The target is the preprotein translocase subunit SecB.

Target sequence: MQKAAFSIINYQFDKVSIDLNNHNSKDLSLSFDTSGIYFNENQNFELRFVVKVAQNTDENPFAEISCKGTFKFENIDSFDNIPEFFYRNSIAILFPYVRAYLSLVTTQANVPGIILPTLNLSNLESELKKNTTQI

Starting minibinder: GPRVFRFRVDGYEFELILDPEANTLLLRMRNGDNVEEFEFEADFDRDQVFEFEDDDGEVWVLALPFPLLLR

The predicted pose of the binder on its target:
């Protein structure tokens, strides 16, 4: 946890979708997406972390969750001054919550629990930087 | 005996081999014909998080809820 410069102040799962019509085997494919919004009014950063789980393809997921994490910066007054380590570290902070919620939701749907075992942190960091806007 | 889990993430194929008697895990990562292996010491009584770097220099996070996986 790197945190003299920023801290998480909230997280919320605002989309949960389970469609068991798309679940028919044990071979699962997971995909992840990250995007962000920087708010100039209050120097908050909203990170969206999306996970989709599909059978043998990414096109028709049987499980999708979206997590919105809100971070607050200290000693930063513009988008251009966001430290590079924020993008990696914010994802790492949210990942355990996303993993736990996916496992909870899939277990409660009485399917074999889905474990989010690994993600490419470098790729998601790069994607987050690319897909971040400011308002 | 060892427990084996298979999954795909972002088009990569993974095989996770847990050996509770040896307190080790082996992660095999396949991208086409390219196969990489990573070995870690593991405490199977608690959740653990590992970081590793592939041959392309990309950093990955492996987060495993071992008590849940091994019950």
């Amino acid at each position: 946890m790197q945190k003299a410069a920023f801290s998480i102040i909230n997280y919320q799962f605002d989309k949960v979708s389970i469609d068991l019509n798309n679940h028919n085997s044990k071979d699962l494919s997971l995909s992840f997406d990250t995007s962000g919004i920087y708010f100039n009014e209050n120097q908050n950063f909203e990170l969206r972390f999306v996970v989709k789980v599909a059978q043998n393809t990414d096109e028709n997921p049987f499980a999708e969750i979206s997590c919105k994490g809100t971070f607050k910066f200290e000693n930063i007054d513009s988008f251009d001054n966001i430290p590079e380590f924020f993008y990696r570290n914010s994802i790492a902070i949210l990942f355990p919550y996303v993993r736990a919620y996916l496992s909870l939701v899939t277990t409660q749907a009485n399917v074999p629990g889905i474990i989010l075992p690994t993600l490419n942190l470098s790729n998601l960091e790069s994607e987050l930087k690319k897909n971040t806007t400011q308002i | 005996g060892p427990r084996v889990f298979r999954f795909r993430v972002d088009g990569y194929e993974f095989e996770l081999i847990l050996d509770p008697e040896a307190n080790t895990l082996l992660l095999r990562m396949r991208n086409g014909d390219n196969v990489e292996e990573f070995e870690f010491e593991a405490d199977f009584d608690r959740d653990q998080v590992f970081e590793f770097e592939d041959d392309d220099g990309e950093v990955w996070v492996l987060a495993l809820p071992f008590p849940l996986l091994l019950r």

Every structure and every change in binding described here comes from computation, not from measurement.

What's the verdict on W60F? The binder's W60, in its sixth strand, lies against the target's L119 and N120. Unfavourable, with weaker predicted binding, so the starting design remains the template, the best design so far on which each swap is made. The variant has no reliable placement on SecB. Perhaps the smaller phenyl ring cannot cover the surface that tryptophan does.

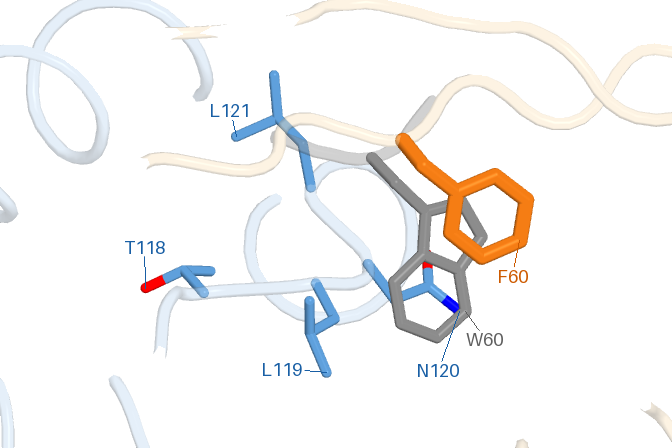
W60F beside target T118, L119, N120 and L121, with the old side chain gray, the new one orange and target residues blue. In every panel, a dashed line is a polar contact in that particular model; only those that persist from model to model count as bonds in the text.

Binder L69, in a loop, only grazes target I115. Is L69A a good idea or a bad one for binding? A good one: predicted affinity rises, and the swap enters the template. A69 makes no lasting contact with SecB, so the contacts leave the gain unexplained.

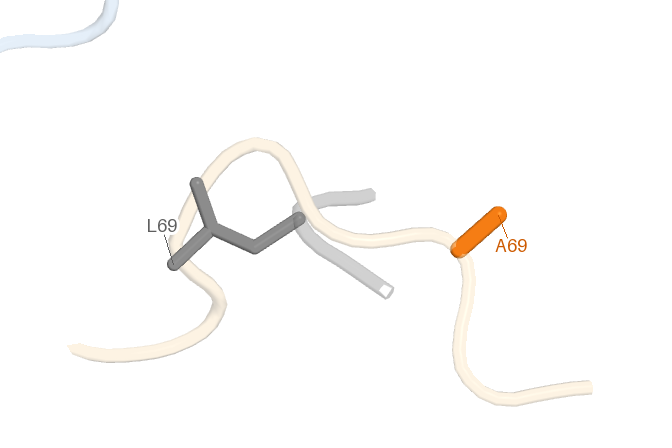
L69A, with the old binder laid onto the new pose and no target residue near enough to draw.

Suppose R6K were present, at a first-strand position with no steady hold on the target. Would this be a poorer binder? No, it is predicted to be about as good as before, and the template keeps R6. Lysine also stays clear of SecB, and it preserves the positive charge, which may be why little changes.

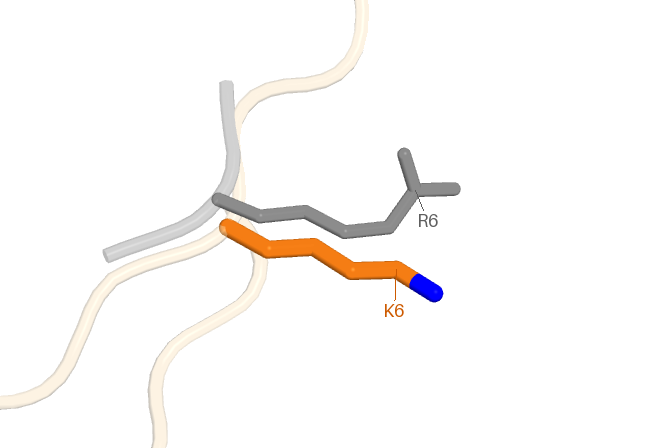
R6K, with no target residue close enough to show.

The backbone of binder loop residue P65 hydrogen-bonds to target R99. What's the verdict on P65R? Strongly unfavourable, with much weaker predicted binding, so proline stays. No dependable bound arrangement emerges. Removing proline's ring may loosen the loop, and a positive charge near the target's R99 could add repulsion.

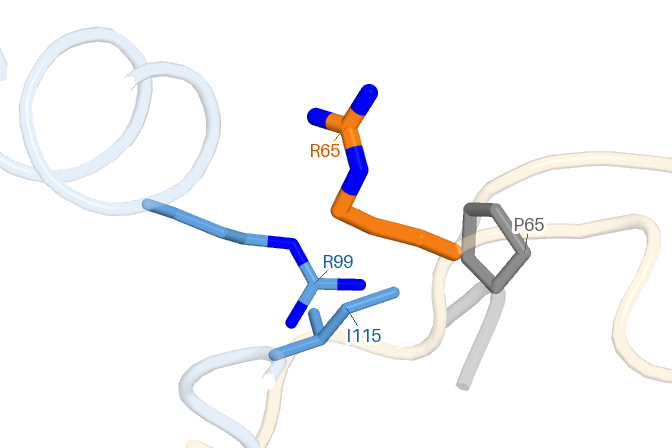
P65R laid onto the earlier design's pose, with target R99 and I115.

Binder F66, in the same loop, rests against target P117. Is F66Y good or bad for binding? Good: modelled affinity rises, and Y66 joins A69 in the template. Yet the tyrosine has no steady target contact, and binder D10 loses its hydrogen bond to the backbone of target F32. The contacts do not account for the improvement.

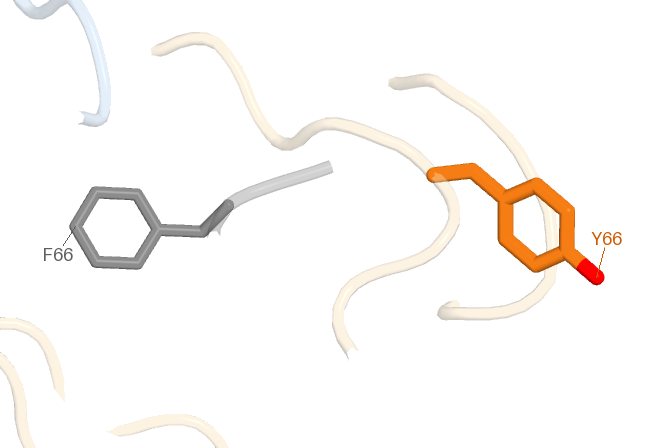
F66Y, with the old binder overlaid on the new pose and no target residue within drawing range.

In the binder's sixth strand, A63 nestles against target F95 and R99 and pairs backbones with P117. Would A63Q make a poorer binder? Yes, a poorer one by prediction, and it is dropped. Glutamine keeps the backbone bond and the R99 contact but trades F95 for P96. Binder P65 now touches R99, while binder V61 leaves target L119. The longer, polar side chain probably fits this partly hydrophobic spot badly.

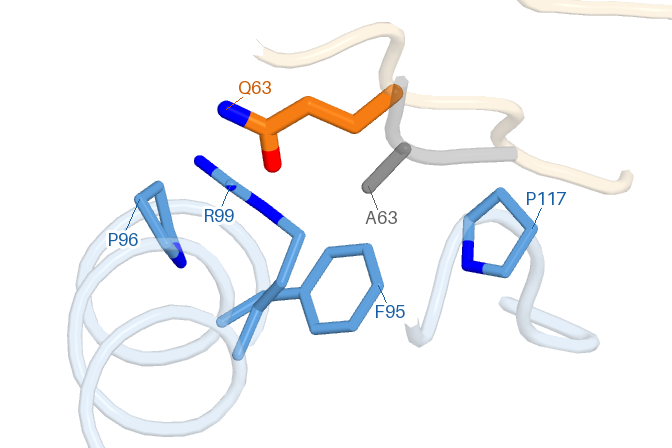
A63Q among target F95, P96, R99 and P117.

What's the verdict on V9S, which replaces a first-strand valine lying against target F32 and T118? Unfavourable: computed binding weakens, and valine stays. Serine touches target L30 instead. Binder V59 and L70 gain contacts with target R88 and I115, respectively, but binder R8 loses target S29, V61 loses L119, and D10 loses its backbone bond to L30. A small hydroxyl is probably a poor partner for the ring of F32.

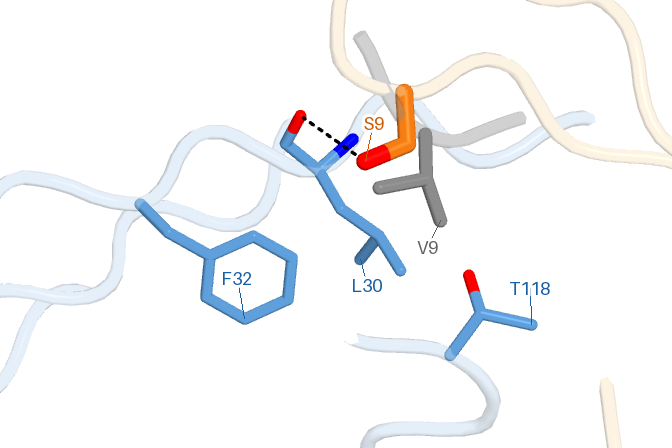
V9S with target L30, F32 and T118.

Binder loop residue D10 shares a backbone hydrogen bond with target L30. Is D10E a good idea or a bad one? A bad one: predicted binding drops, and the template is unchanged. Glutamate keeps that bond, touches target S31 and hydrogen-bonds to the backbone of F32. These gains do not explain the drop, and they show that more contacts need not mean a better design.

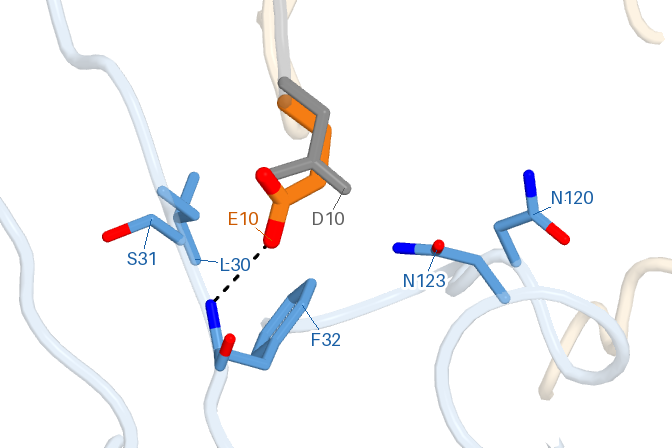
D10E near target L30, S31, F32, N120 and N123.

Suppose R3P replaced a first-strand arginine that has no regular contact with SecB. Would the binder be poorer? Yes, it is expected to be, so R3 remains. The variant cannot be placed on the target with confidence. Proline lacks a backbone NH and restricts the chain's shape, so it may disturb the binder's own sheet.

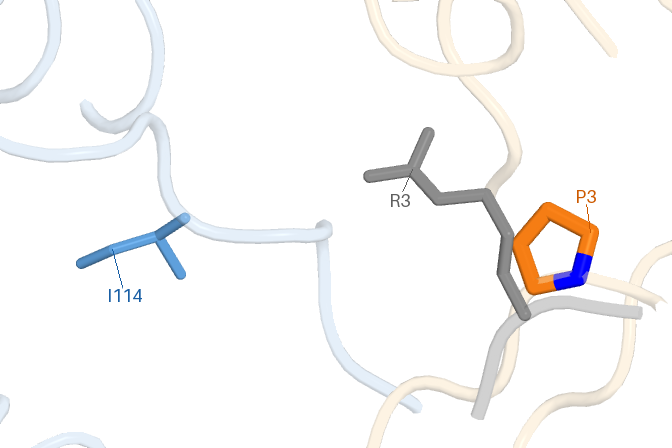
R3P and target I114.

Binder W60 still lies against target L119 and N120. What's the verdict on W60F now that the template carries A69 and Y66? Very unfavourable, with far weaker modelled binding, and tryptophan is retained. Again no trustworthy complex results. Losses in both backgrounds suggest that the broad indole supplies something a smaller aromatic ring cannot.

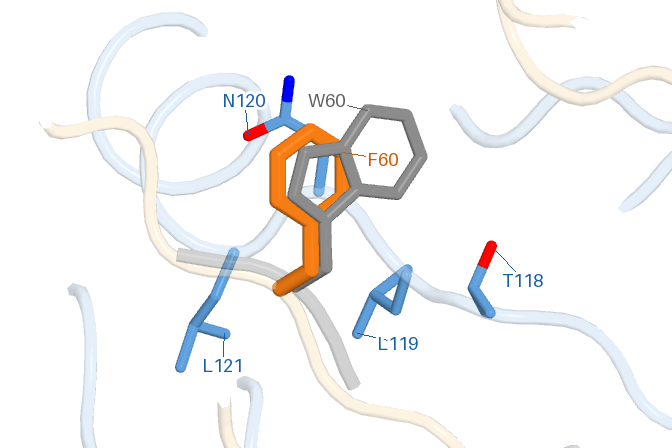
W60F alongside target T118, L119, N120 and L121.

This step trims binder L70, a loop residue that just brushes target I114. Is L70A good or bad for binding? Bad: predicted binding drops, so leucine stays. Alanine has no steady target contact. Even a light hydrophobic touch on I114 may be useful, and the result at neighbouring position 69 does not carry over.

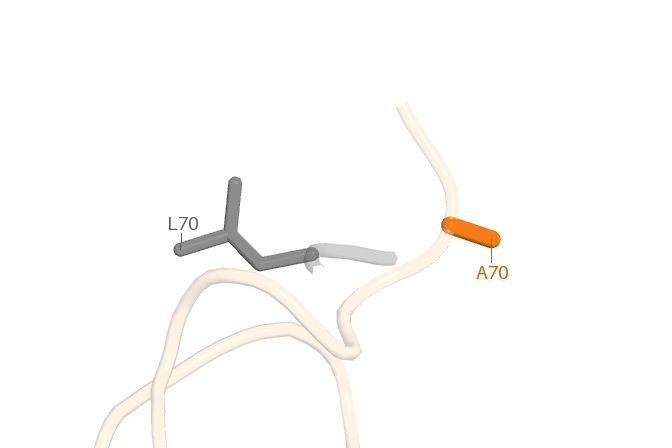
L70A, with the old binder laid onto the new pose and no target residue close enough to appear.

Binder R8, in the first strand, pairs its backbone with target L28 and L30 and leans on S29. Would R8V give a poorer binder? Yes, the prediction is poorer, and the swap is set aside. Valine keeps the backbone bonds but loses S29. A short, branched, uncharged side chain may be ill suited to these polar surroundings.

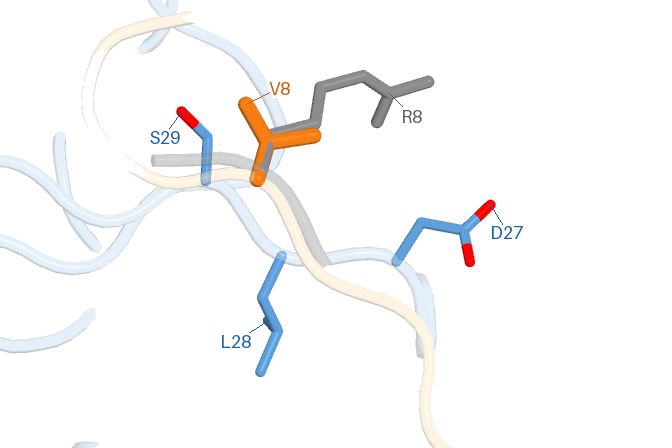
R8V beside target D27, L28 and S29.

Binder E58, in the sixth strand, touches target N120 and S122 and hydrogen-bonds to N120. What's the verdict on E58N? Favourable: predicted binding improves, and the template takes N58. Asparagine touches both residues without that hydrogen bond. Binder F7 gains target L28 and W60 gains T118, while binder D10 loses its backbone bond to L30 and A63 leaves R99. A shorter, neutral side chain may let the strands settle more comfortably.

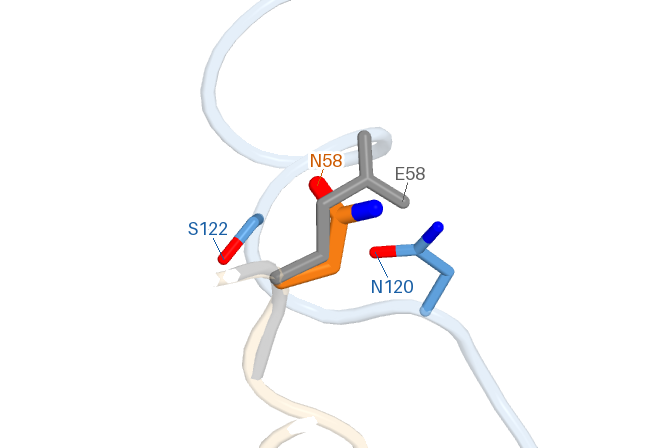
E58N with target N120 and S122.

Binder D10 now only skims target L30, S31, F32 and N123. Is D10N a good idea or a bad one? A very bad one: computed binding falls sharply, and aspartate stays. The variant has no reliable bound position. Since glutamate also fared worse, both aspartate's charge and its short reach may matter, perhaps in shaping the binder's loop.

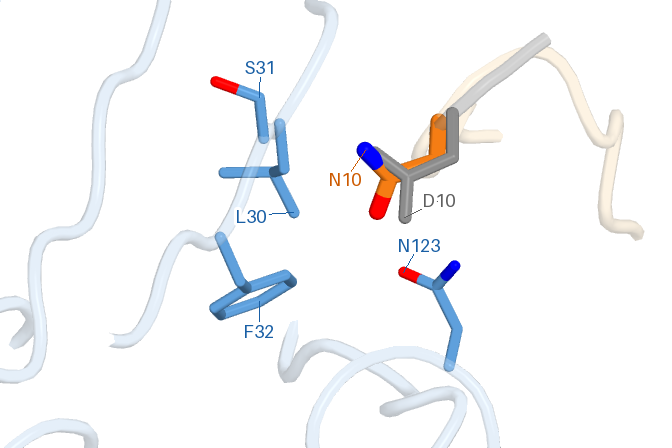
D10N near target L30, S31, F32 and N123.

Suppose L62M were present, where the binder's sixth strand meets target T118. Would binding suffer? No, it is predicted to be about the same, and the template keeps leucine. Methionine holds T118 and also reaches L116. Binder A63 regains target R99, while binder P65 loses L116. Either hydrophobic side chain seems to serve.

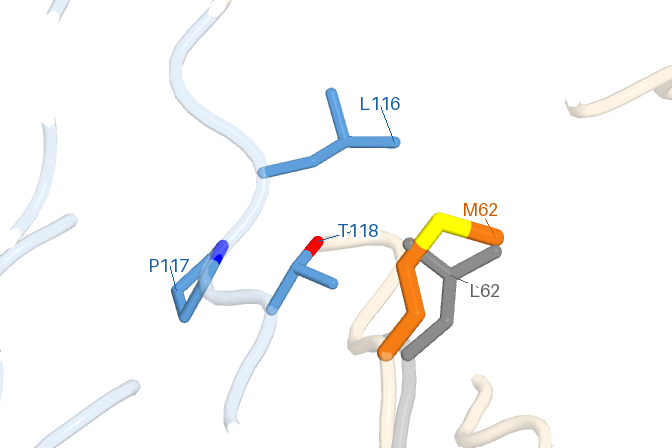
L62M against target L116, P117 and T118.

What's the verdict on L16A, which shortens a second-strand leucine resting on target L116? Favourable: modelled binding improves, and A16 is carried forward. Alanine hardly reaches L116, and binder P65 loses its contact with that residue too. The contacts offer no clear reason, though less bulk might ease crowding.

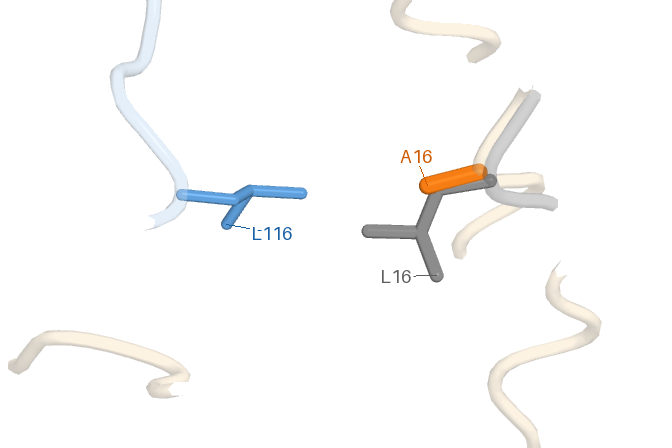
L16A next to target L116.

In this template, binder A63 touches target F95 and P117 and pairs backbones with P117. Is A63Q good or bad here? Bad: predicted binding drops, and alanine is kept. Glutamine retains the P117 interactions and adds packing and a hydrogen bond with target R99, but loses F95. Binder D10 recovers its backbone bond to target L30, while binder F7 loses L28 and L30 and V61 loses L119. In both backgrounds, lost hydrophobic packing seems to outweigh what glutamine adds.

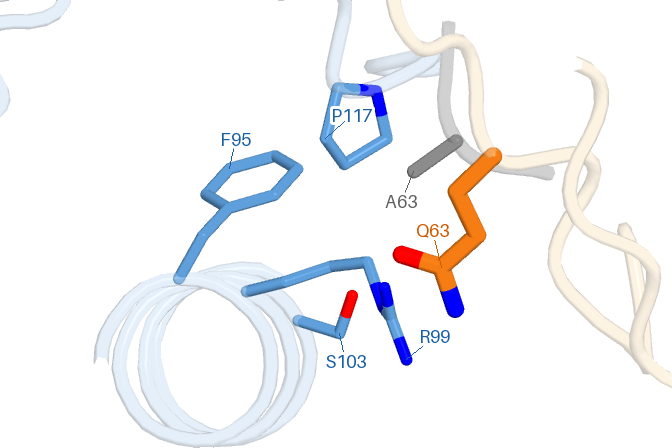
A63Q among target F95, R99, S103 and P117.

Binder R8 still pairs with the backbone of target L28 and L30 and touches S29. Would R8K make a poorer binder? No, one predicted to be about as good, so the template stands. Lysine keeps the backbone bonds and loses S29, just as valine did. That lost contact alone therefore cannot explain valine's result, and length or positive charge is the likelier need.

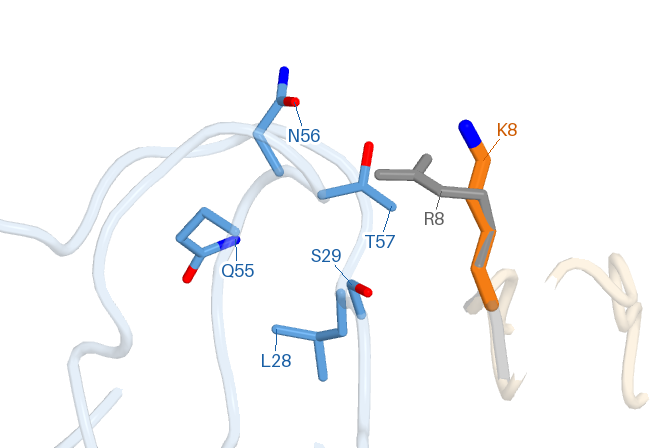
R8K with target L28, S29, Q55, N56 and T57.

The best design overall carries L16A, E58N, F66Y and L69A. It is predicted to bind far better than the starting design, with a confidently modelled interface.

Final sequence: GPRVFRFRVDGYEFEAILDPEANTLLLRMRNGDNVEEFEFEADFDRDQVFEFEDDDGNVWVLALPYPLALR

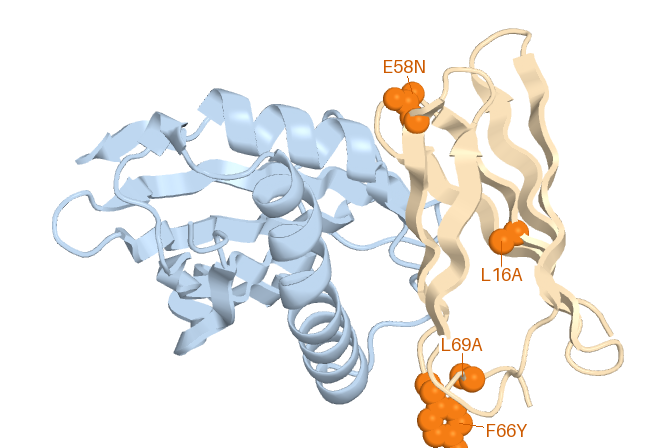
The whole final complex, with the target pale blue, the binder pale orange and side chains that differ from the start as orange spheres.

The predictions favour a binder that pairs strands with SecB in two places. Binder V59, V61 and A63 bond to the target backbone between P117 and S122, and binder R8 bonds to target L28 and L30. Hydrophobic side chains surround these pairings: a large W60 over target T118 to N120, V61 and a small A63 against target F95, and leucine or methionine at 62. Binder F7, V9 and F14 gather on target T118, with V9 also meeting F32, while binder F5, L68 and L70 cover target I114. Binder D47 and E51 form modelled salt bridges with target R99 and R88, respectively, although no swap tests them.

Elsewhere on the binder, the predictions prefer asparagine at 58, aspartate at 10, arginine or lysine at 8, proline at 65, tyrosine at 66 and alanine at 16 and 69. They argue against shrinking W60 or L70, putting polar side chains at 9 or 63, and introducing proline at 3, valine at 8 or arginine at 65. An extra hydrogen bond is not favoured when it costs hydrophobic packing along the paired strands.